# Side-chain choices for a minibinder against an HK97 gp10 family phage protein

This site on an HK97 gp10 family phage protein asks a binder to cover a long, largely nonpolar helical surface, satisfy the backbone hydrogen bonds of a strand edge, and accommodate the charges bordering both.

Target sequence: MPEFSAAALREVLTRVQRQGITAARAGLIATADAMVKQAKTNASTGRHAWGTPTPATPGTGPAVISGTLRRSIIREAVKRSADGWETKVGLRPDQLPPYNSRTPSSRYGLYLETGLKNGARYPFLEPASRLAGVQAEVNFRTAFAAIDWTAAASAD

Starting binder, 81 residues: PPFLSPEELARQRAEVEESFREFLQGAGNGFPGMRLRPPRELAALLRDIEEVNPELESPEAQARARELLERLRELNRRFRQ

A model of the two together, with the target as the first chain:
């Protein structure tokens, strides 16, 4: 590495940090948005009228009841936490009407994912996370490759 | 090699389950779901750069900063493949 004065080194590190954060955020957004898209698809695998028996095969994605579950699947804004930069993909409970008068839609989504009273499961979020895992490498690689690190790390 | 190891995927699934339990109990901040983070190597590098930058008055911090820039260049070469 070239020898830099402390002031020049500080400028380079600040620039490199800013560009690195931008790339990390872009990779997170691309990966999370792909996960949201897949989870919405998984949550739409079956259709039936409201108030009729659930038609989806257990172990596959849930039937579409009103589109309410599908609409609740969102990405949180990318944020800085104690563990570093992160985002979350999941169910937004404050924007869901209740499944019934006593069961919030977020609990219904949890029960579909982990198991209903009859033991049937209709996972939609976990399968989307596996796809997102496969795509993450490409998404972060693409975001990082877009930065000219030679220019970013130059003091000139 | 895959970006997210089986161990990291298992940890993320456990975090989703814990987030759901916290929401159902009224304790959590935010919504139930799975957390996504950058690859550990990238996250660690960015954290290390952030931590060394305010300390650059010492020769030790300056040497550390040069190491971090070299690791970033190596990571960049790997990503360009």
């Amino acid at each position: 590495m070239p020898e830099f004065s402390a002031a020049a080194l500080r400028e380079v590190l600040t620039r490199v940090q800013r560009q690195g954060i931008t790339a990390a955020r872009a990779g997170l957004i691309a990966t999370a948005d792909a996960m949201v898209k897949q989870a919405k698809t998984n949550a739409s695998t079956g259709r039936h009228a409201w108030g009729t028996p659930t038609p989806a095969t257990p172990g596959t994605g849930p039937a579409v009841i009103s589109g309410t579950l599908r609409r609740s699947i969102i990405r949180e804004a990318v944020k800085r936490s104690a563990d570093g930069w992160e985002t979350k993909v999941g169910l937004r409970p404050d924007q869901l009407p209740p499944y019934n008068s006593r069961t919030p839609s977020s609990r219904y989504g949890l029960y579909l994912e982990t198991g209903l009273k009859n033991g049937a499961r209709y996972p939609f979020l976990e399968p989307a996370s596996r796809l997102a895992g496969v795509q993450a490498e490409v998404n972060f690689r693409t975001a990082f490759a877009a930065i000219d690190w030679t220019a970013a790390a130059s003091a000139d | 090699p895959p970006f997210l190891s089986p161990e990291e995927l298992a940890r993320q699934r456990a975090e989703v389950e814990e987030s759901f339990r916290e929401f159902l109990q009224g304790a959590g901040n935010g919504f139930p779901g799975m957390r996504l983070r950058p690859p550990r190597e990238l996250a660690a590098l960015l954290r290390d750069i952030e931590e060394v930058n305010p300390e650059l008055e010492s020769p030790e911090a300056q040497a550390r900063a040069r190491e971090l820039l070299e690791r970033l260049r190596e990571l960049n070469r790997r990503f360009r493949q």

The binder pairs a short strand with the target's strand edge and lays its second and third helices against the helical surface. The structures here are computed rather than measured, so every effect on binding is a prediction. Each mutant is built on and compared with the reference, the best design so far, which is initially the starting binder.

## F3I and A65Y

Per the model, F3I with A65Y probably does not alter affinity, and the reference stays. Binder loop residue Phe3 rests on target Glu137 and Phe140, whereas isoleucine finds no lasting partner. In the third helix, Tyr65 covers target Leu9 and Leu13 just as alanine does, while binder Ile49 and Asn53 lose touch with Leu13. The ring may merely redistribute the packing.

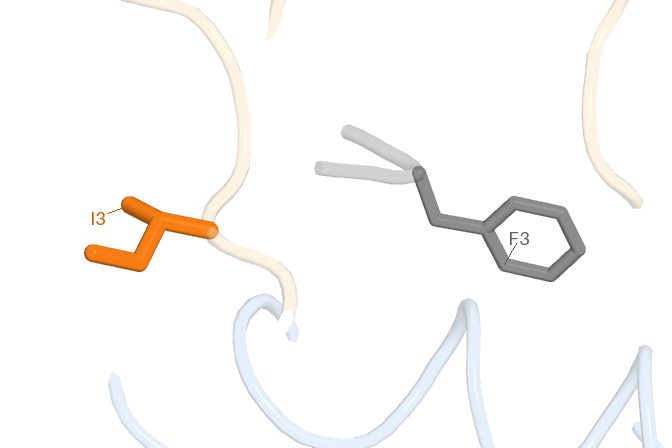
F3I is shown with the old binder laid onto the new pose, old side chain gray and new orange; target residues, blue in other close-ups, are too distant to be drawn. Throughout, dashed lines are the polar contacts of just the one model drawn; the discussion ignores those that don't recur across predictions.

## L24R and F31R

In the presence of L24R and F31R, predicted binding appears unaffected, and neither is kept. Binder Arg31 retains part of the phenylalanine's packing and adds a salt bridge to target Glu76. In the first helix, Arg24 gives up leucine's contact with target Leu110 and sits near target Arg121. Attraction at one position may offset repulsion at the other.

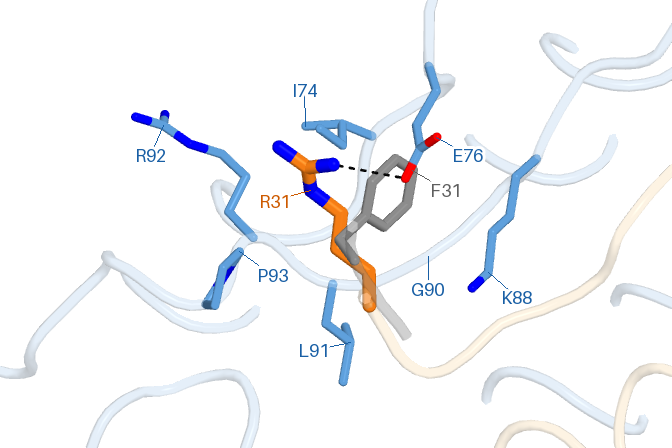
F31R is shown with target Ile74, Glu76, Lys88, Gly90, Leu91, Arg92 and Pro93.

## P1Y and L36E

P1Y with L36E in the binder is expected to lower affinity, so the pair is dropped. Binder position 1 only grazes the target either way. On the binder strand, Leu36 nestles against target Thr31, Ala32 and Thr87, while glutamate keeps only the backbone hydrogen bond to Thr87. Lost packing and a poorly compensated carboxylate are the likely costs.

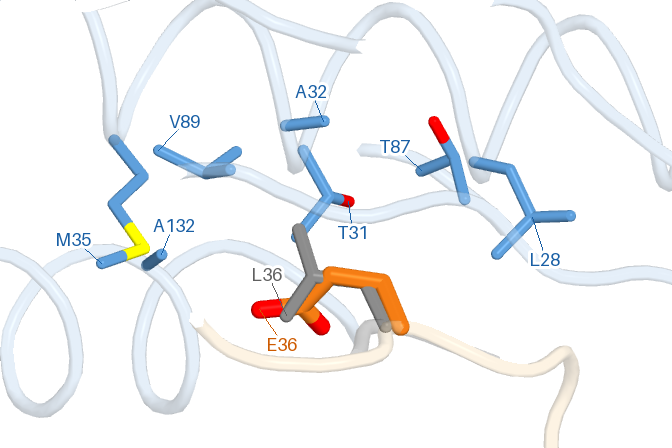
L36E is shown among target Leu28, Thr31, Ala32, Met35, Thr87, Val89 and Ala132.

## G33S and L69W

Summary for G33S with L69W: a neutral change in predicted binding, not carried forward. Ser33 on the binder strand leans on target Lys88, which glycine hardly reaches. In the third helix, Leu69 sits among target Val12, Leu13 and Val16, but tryptophan meets target Phe4 instead, apparently exchanging one nonpolar patch for another.

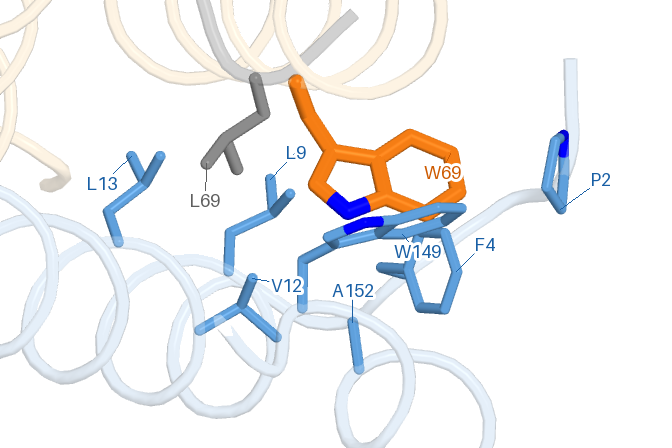
L69W is shown with nearby target residues, including Phe4, Leu9, Val12, Leu13 and Trp149.

## F3Y and R35Y

Per the model, F3Y with R35Y probably leaves affinity as it is, and the reference stands. Binder Tyr3 keeps the contacts with target Glu137 and Phe140 and extends to Gly133 and Ala136. On the strand, Tyr35 lies against target Glu86 and Lys88. Removing arginine ends both a salbridge to the former and a repulsion from the latter, which may roughly cancel.

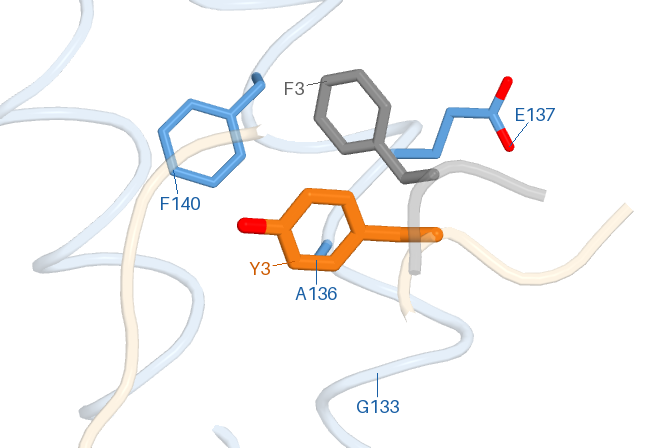
F3Y is shown beside target Gly133, Ala136, Glu137 and Phe140.

## F3V and R66Q

With F3V and R66Q present, modelled binding appears unchanged, so neither is adopted. Binder Val3 leaves target Phe140 but touches Glu137 and Arg141, and its backbone hydrogen-bonds to Glu137. In the third helix, Gln66 settles on target Leu9, replacing arginine's salt bridge to target Glu3 and hydrogen bond to the Phe4 backbone. Those polar links seem replaceable.

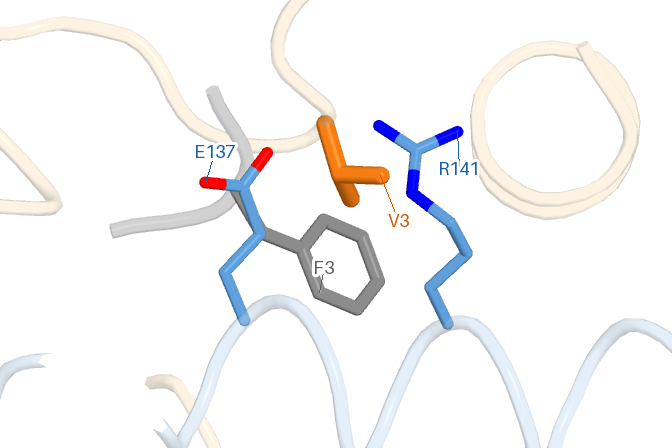
F3V is shown near target Glu137 and Arg141, with the old binder laid onto the new pose.

## R35F and R37Q

R35F with R37Q is expected to leave affinity intact, and the reference is retained. Binder Phe35 lies across target Glu86 and Lys88, and loop residue Gln37 hydrogen-bonds to Glu86. The arginines' salt bridges to target Asp83 and Glu86 disappear, suggesting that packing and a neutral hydrogen bond can stand in for them.

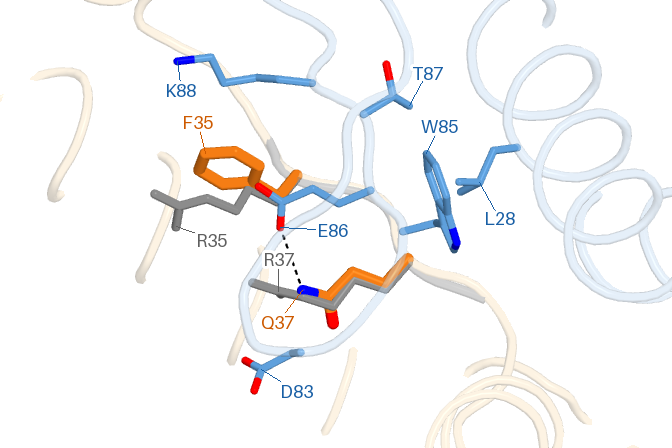
R37Q and R35F are shown with target Leu28, Asp83, Trp85, Glu86, Thr87 and Lys88.

## R73Y and F79A

Summary for R73Y with F79A: a predicted improvement, and this mutant becomes the reference. Both substitutions lie in the binder's third helix. Arg73 has no stable partner, whereas tyrosine reaches target Trp149 and Ala153. Phe79 contacts target Arg141 and Phe144, while alanine fits against Phe144 and Ala145. Binder Phe3 and Leu75 also gain contact with Phe144. Added aromatic packing and a closer helix fit are both plausible causes, and neither substitution is tested alone.

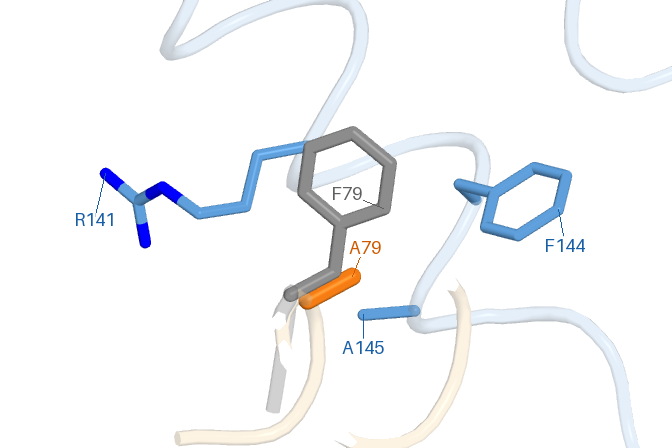
F79A is shown facing target Arg141, Phe144 and Ala145.

## F23V and M34I

According to the model, F23V with M34I probably has no effect on affinity, and the pair is set aside. In the first helix, Val23 keeps target Leu110 but loses Leu125. Ile34 on the binder strand picks up Leu125 in place of target Ser129, preserving its Met35 contact and backbone pairing with Val89. Nonpolar coverage seems to be maintained between them.

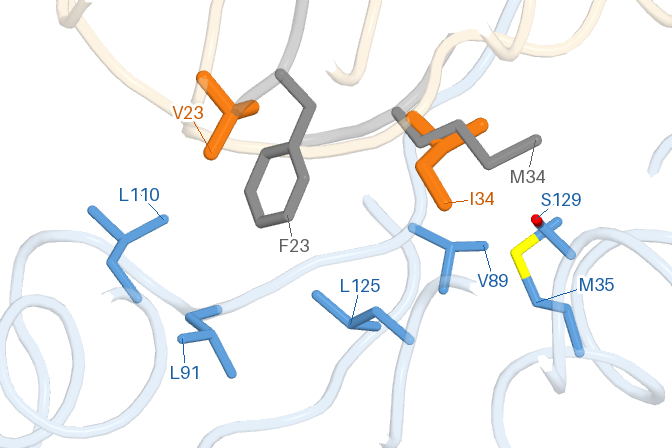
M34I and F23V are shown with target Met35, Val89, Leu91, Leu110, Leu125 and Ser129.

## P32I and G33P

In the presence of P32I and G33P, predicted binding appears diminished, and the reference holds. Binder Pro32 makes a backbone hydrogen bond with target Leu91 and touches Pro93; isoleucine does neither. Binder Pro33 meets target Lys88, but neighboring Phe31 loses its backbone bond to that lysine and its packing there and on target Val89. Moving a rigid proline into a glycine position probably distorts the entry to the strand.

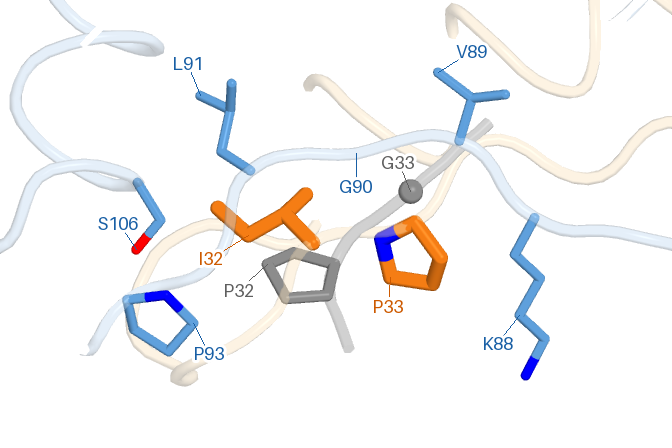
G33P and P32I are shown along target Lys88, Val89, Gly90, Leu91, Pro93 and Ser106.

## A65F and A79Q

A65F with A79Q in the binder is expected to reduce affinity, so both alanines stay. Phe65 adds target Val12 to the existing Leu9 and Leu13 contacts. Gln79 keeps target Ala145 but trades Phe144 for Arg141, and binder Phe3 leaves target Phe140. Since an earlier mutant tolerates tyrosine at position 65, the longer, polar residue at 79 is the likelier cause.

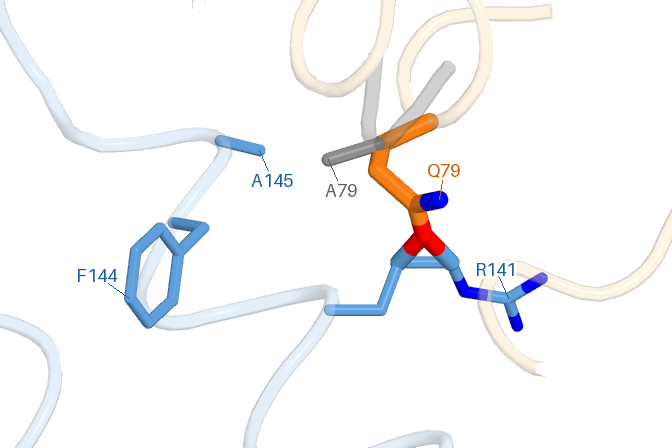
A79Q is shown next to target Arg141, Phe144 and Ala145.

## R35V and L75I

Summary for R35V with L75I: a neutral change by prediction, leaving the reference in place. Binder Val35 still touches target Glu86 without arginine's salt bridge, again suggesting that this charge is optional. In the third helix, Ile75 only brushes target Phe144, where leucine makes steady contact, at no evident net cost.

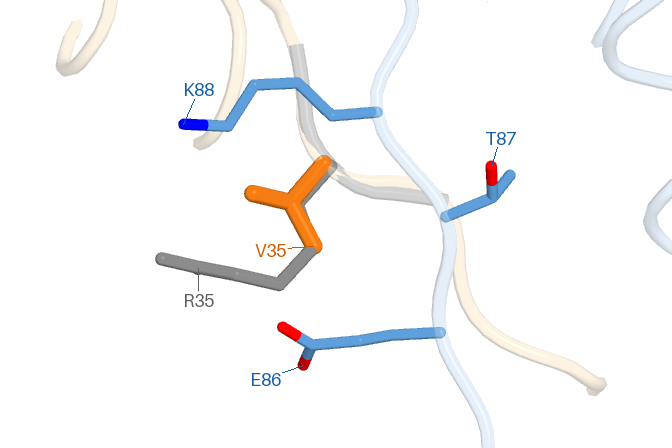
R35V is shown opposite target Glu86, Thr87 and Lys88.

## F20G and R66T

Per the model, F20G with R66T probably lowers affinity, and neither goes forward. Phe20 in the first helix covers target Leu125 and Glu126, while glycine only skims Leu110. Binder Thr66 loses arginine's hydrogen bond to the target Phe4 backbone and, unlike the glutamine tolerated earlier, scarcely reaches Leu9. Lost packing at either position could be responsible, and glycine may also loosen the helix.

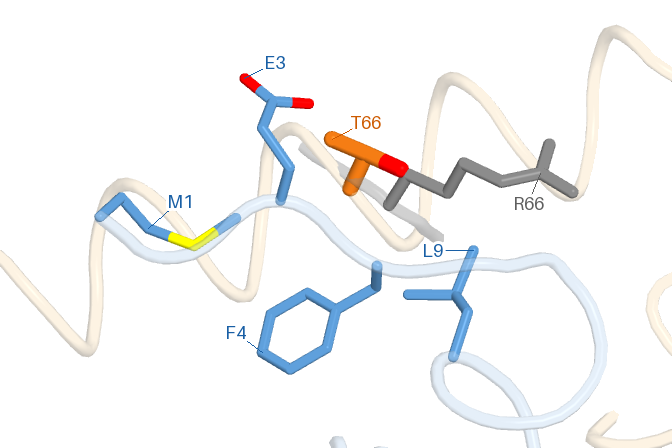
R66T is shown with target Met1, Glu3, Phe4 and Leu9.

## L69W and A79K

With L69W and A79K present, modelled binding appears greatly diminished, and the mutant is discarded. Binder Trp69 abandons target Met1, Val12, Leu13 and Val16 for Pro2 and Phe4, and binder Asn53 and Ala65 also lose Leu13. Lys79, like glutamine, exchanges target Phe144 for Arg141, here bringing like charges together. The earlier L69W mutant is neutral, so suspicion falls on the lysine or on disturbing the third helix in both places at once.

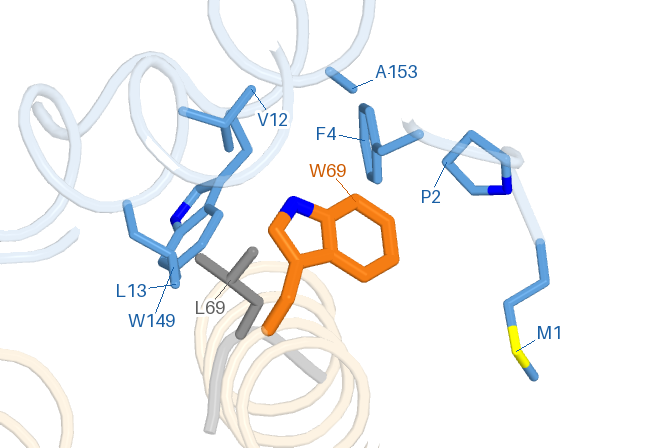
L69W is shown with target Met1, Pro2, Phe4, Val12, Leu13, Trp149 and Ala153.

## L42I and L72F

L42I with L72F in the binder is expected to raise affinity, making this mutant the new reference. In the third helix, Phe72 keeps leucine's contacts with target Val16, Phe144 and Trp149 and adds Gly20, whose lack of a side chain plausibly leaves room for a ring. In the second helix, Ile42 stays on target Phe144 and shifts from Ala24 to Phe140. Together they probably fill this nonpolar surface more completely, though their separate contributions are unknown.

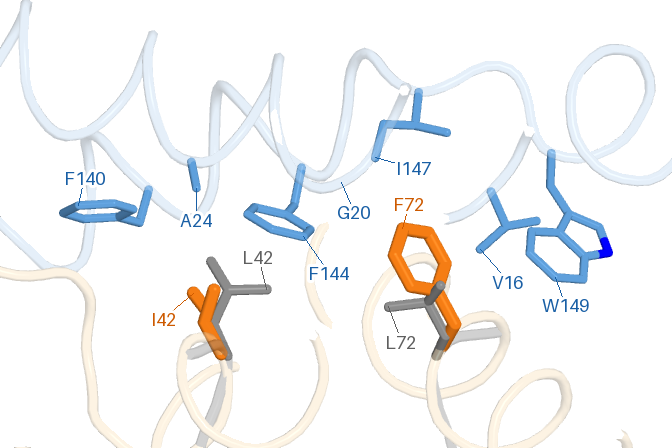
L72F and L42I are shown among target Val16, Gly20, Ala24, Phe140, Phe144, Ile147 and Trp149.

## F31K and L36R

Summary for F31K with L36R: a neutral change in computed binding, and neither is kept. Binder Arg36 loses target Ala32 but retains packing and backbone pairing with Thr87 and hydrogen-bonds to Ser129. Its length may let the charge find a partner that glutamate cannot. Binder Lys31 loses all of phenylalanine's broad contact with the target strands, and the contacts do not explain why this is tolerated.

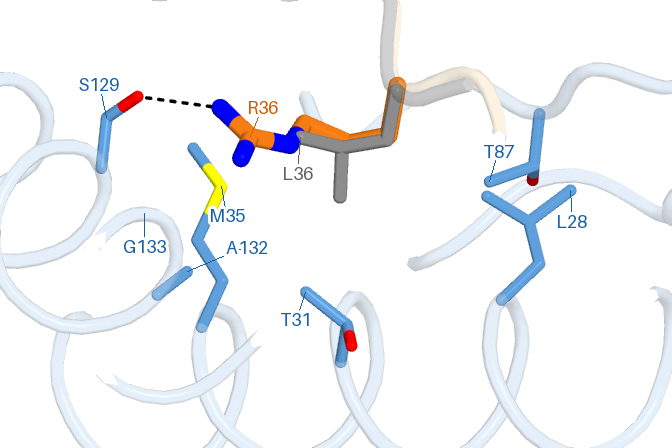
L36R is shown with target Leu28, Thr31, Met35, Thr87, Ser129, Ala132 and Gly133.

## The design with L42I, L72F, R73Y and F79A

The best design overall carries these four substitutions. It is predicted to be far better than the starting binder, and its interface is modelled with confidence.

Final sequence: PPFLSPEELARQRAEVEESFREFLQGAGNGFPGMRLRPPREIAALLRDIEEVNPELESPEAQARARELLERFYELNRRARQ

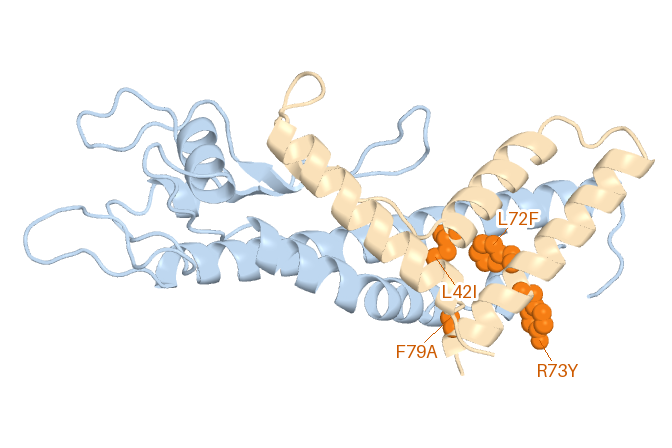
The whole final complex is shown with the target pale blue, the binder pale orange and side chains that differ from the start as orange spheres.

The predictions favor close nonpolar packing around target Val16, Gly20, Phe140, Phe144 and Trp149. The preferred binder combination is aromatic residues at 72 and 73, isoleucine at 42 and a small alanine at 79, although all the evidence comes from paired substitutions. Binder Leu69 extends the coverage to target Val12 and Leu13, and binder Phe20 covers target Leu125.

At the strand edge, the predictions favor intact backbone pairing from binder positions 32, 34 and 36 to target Leu91, Val89 and Thr87, with proline at 32, a nonpolar residue at 34 and a side chain that can pack at 36. Binder positions 3, 31, 35 and 37 are more permissive, and the salt bridges tested seem optional.

The substitutions to avoid, as the likeliest causes of weaker predicted binding, are glutamine or lysine at binder position 79, glutamate at 36, a shift of the proline from 32 to 33, and shortening the side chains at 20 and 66 together.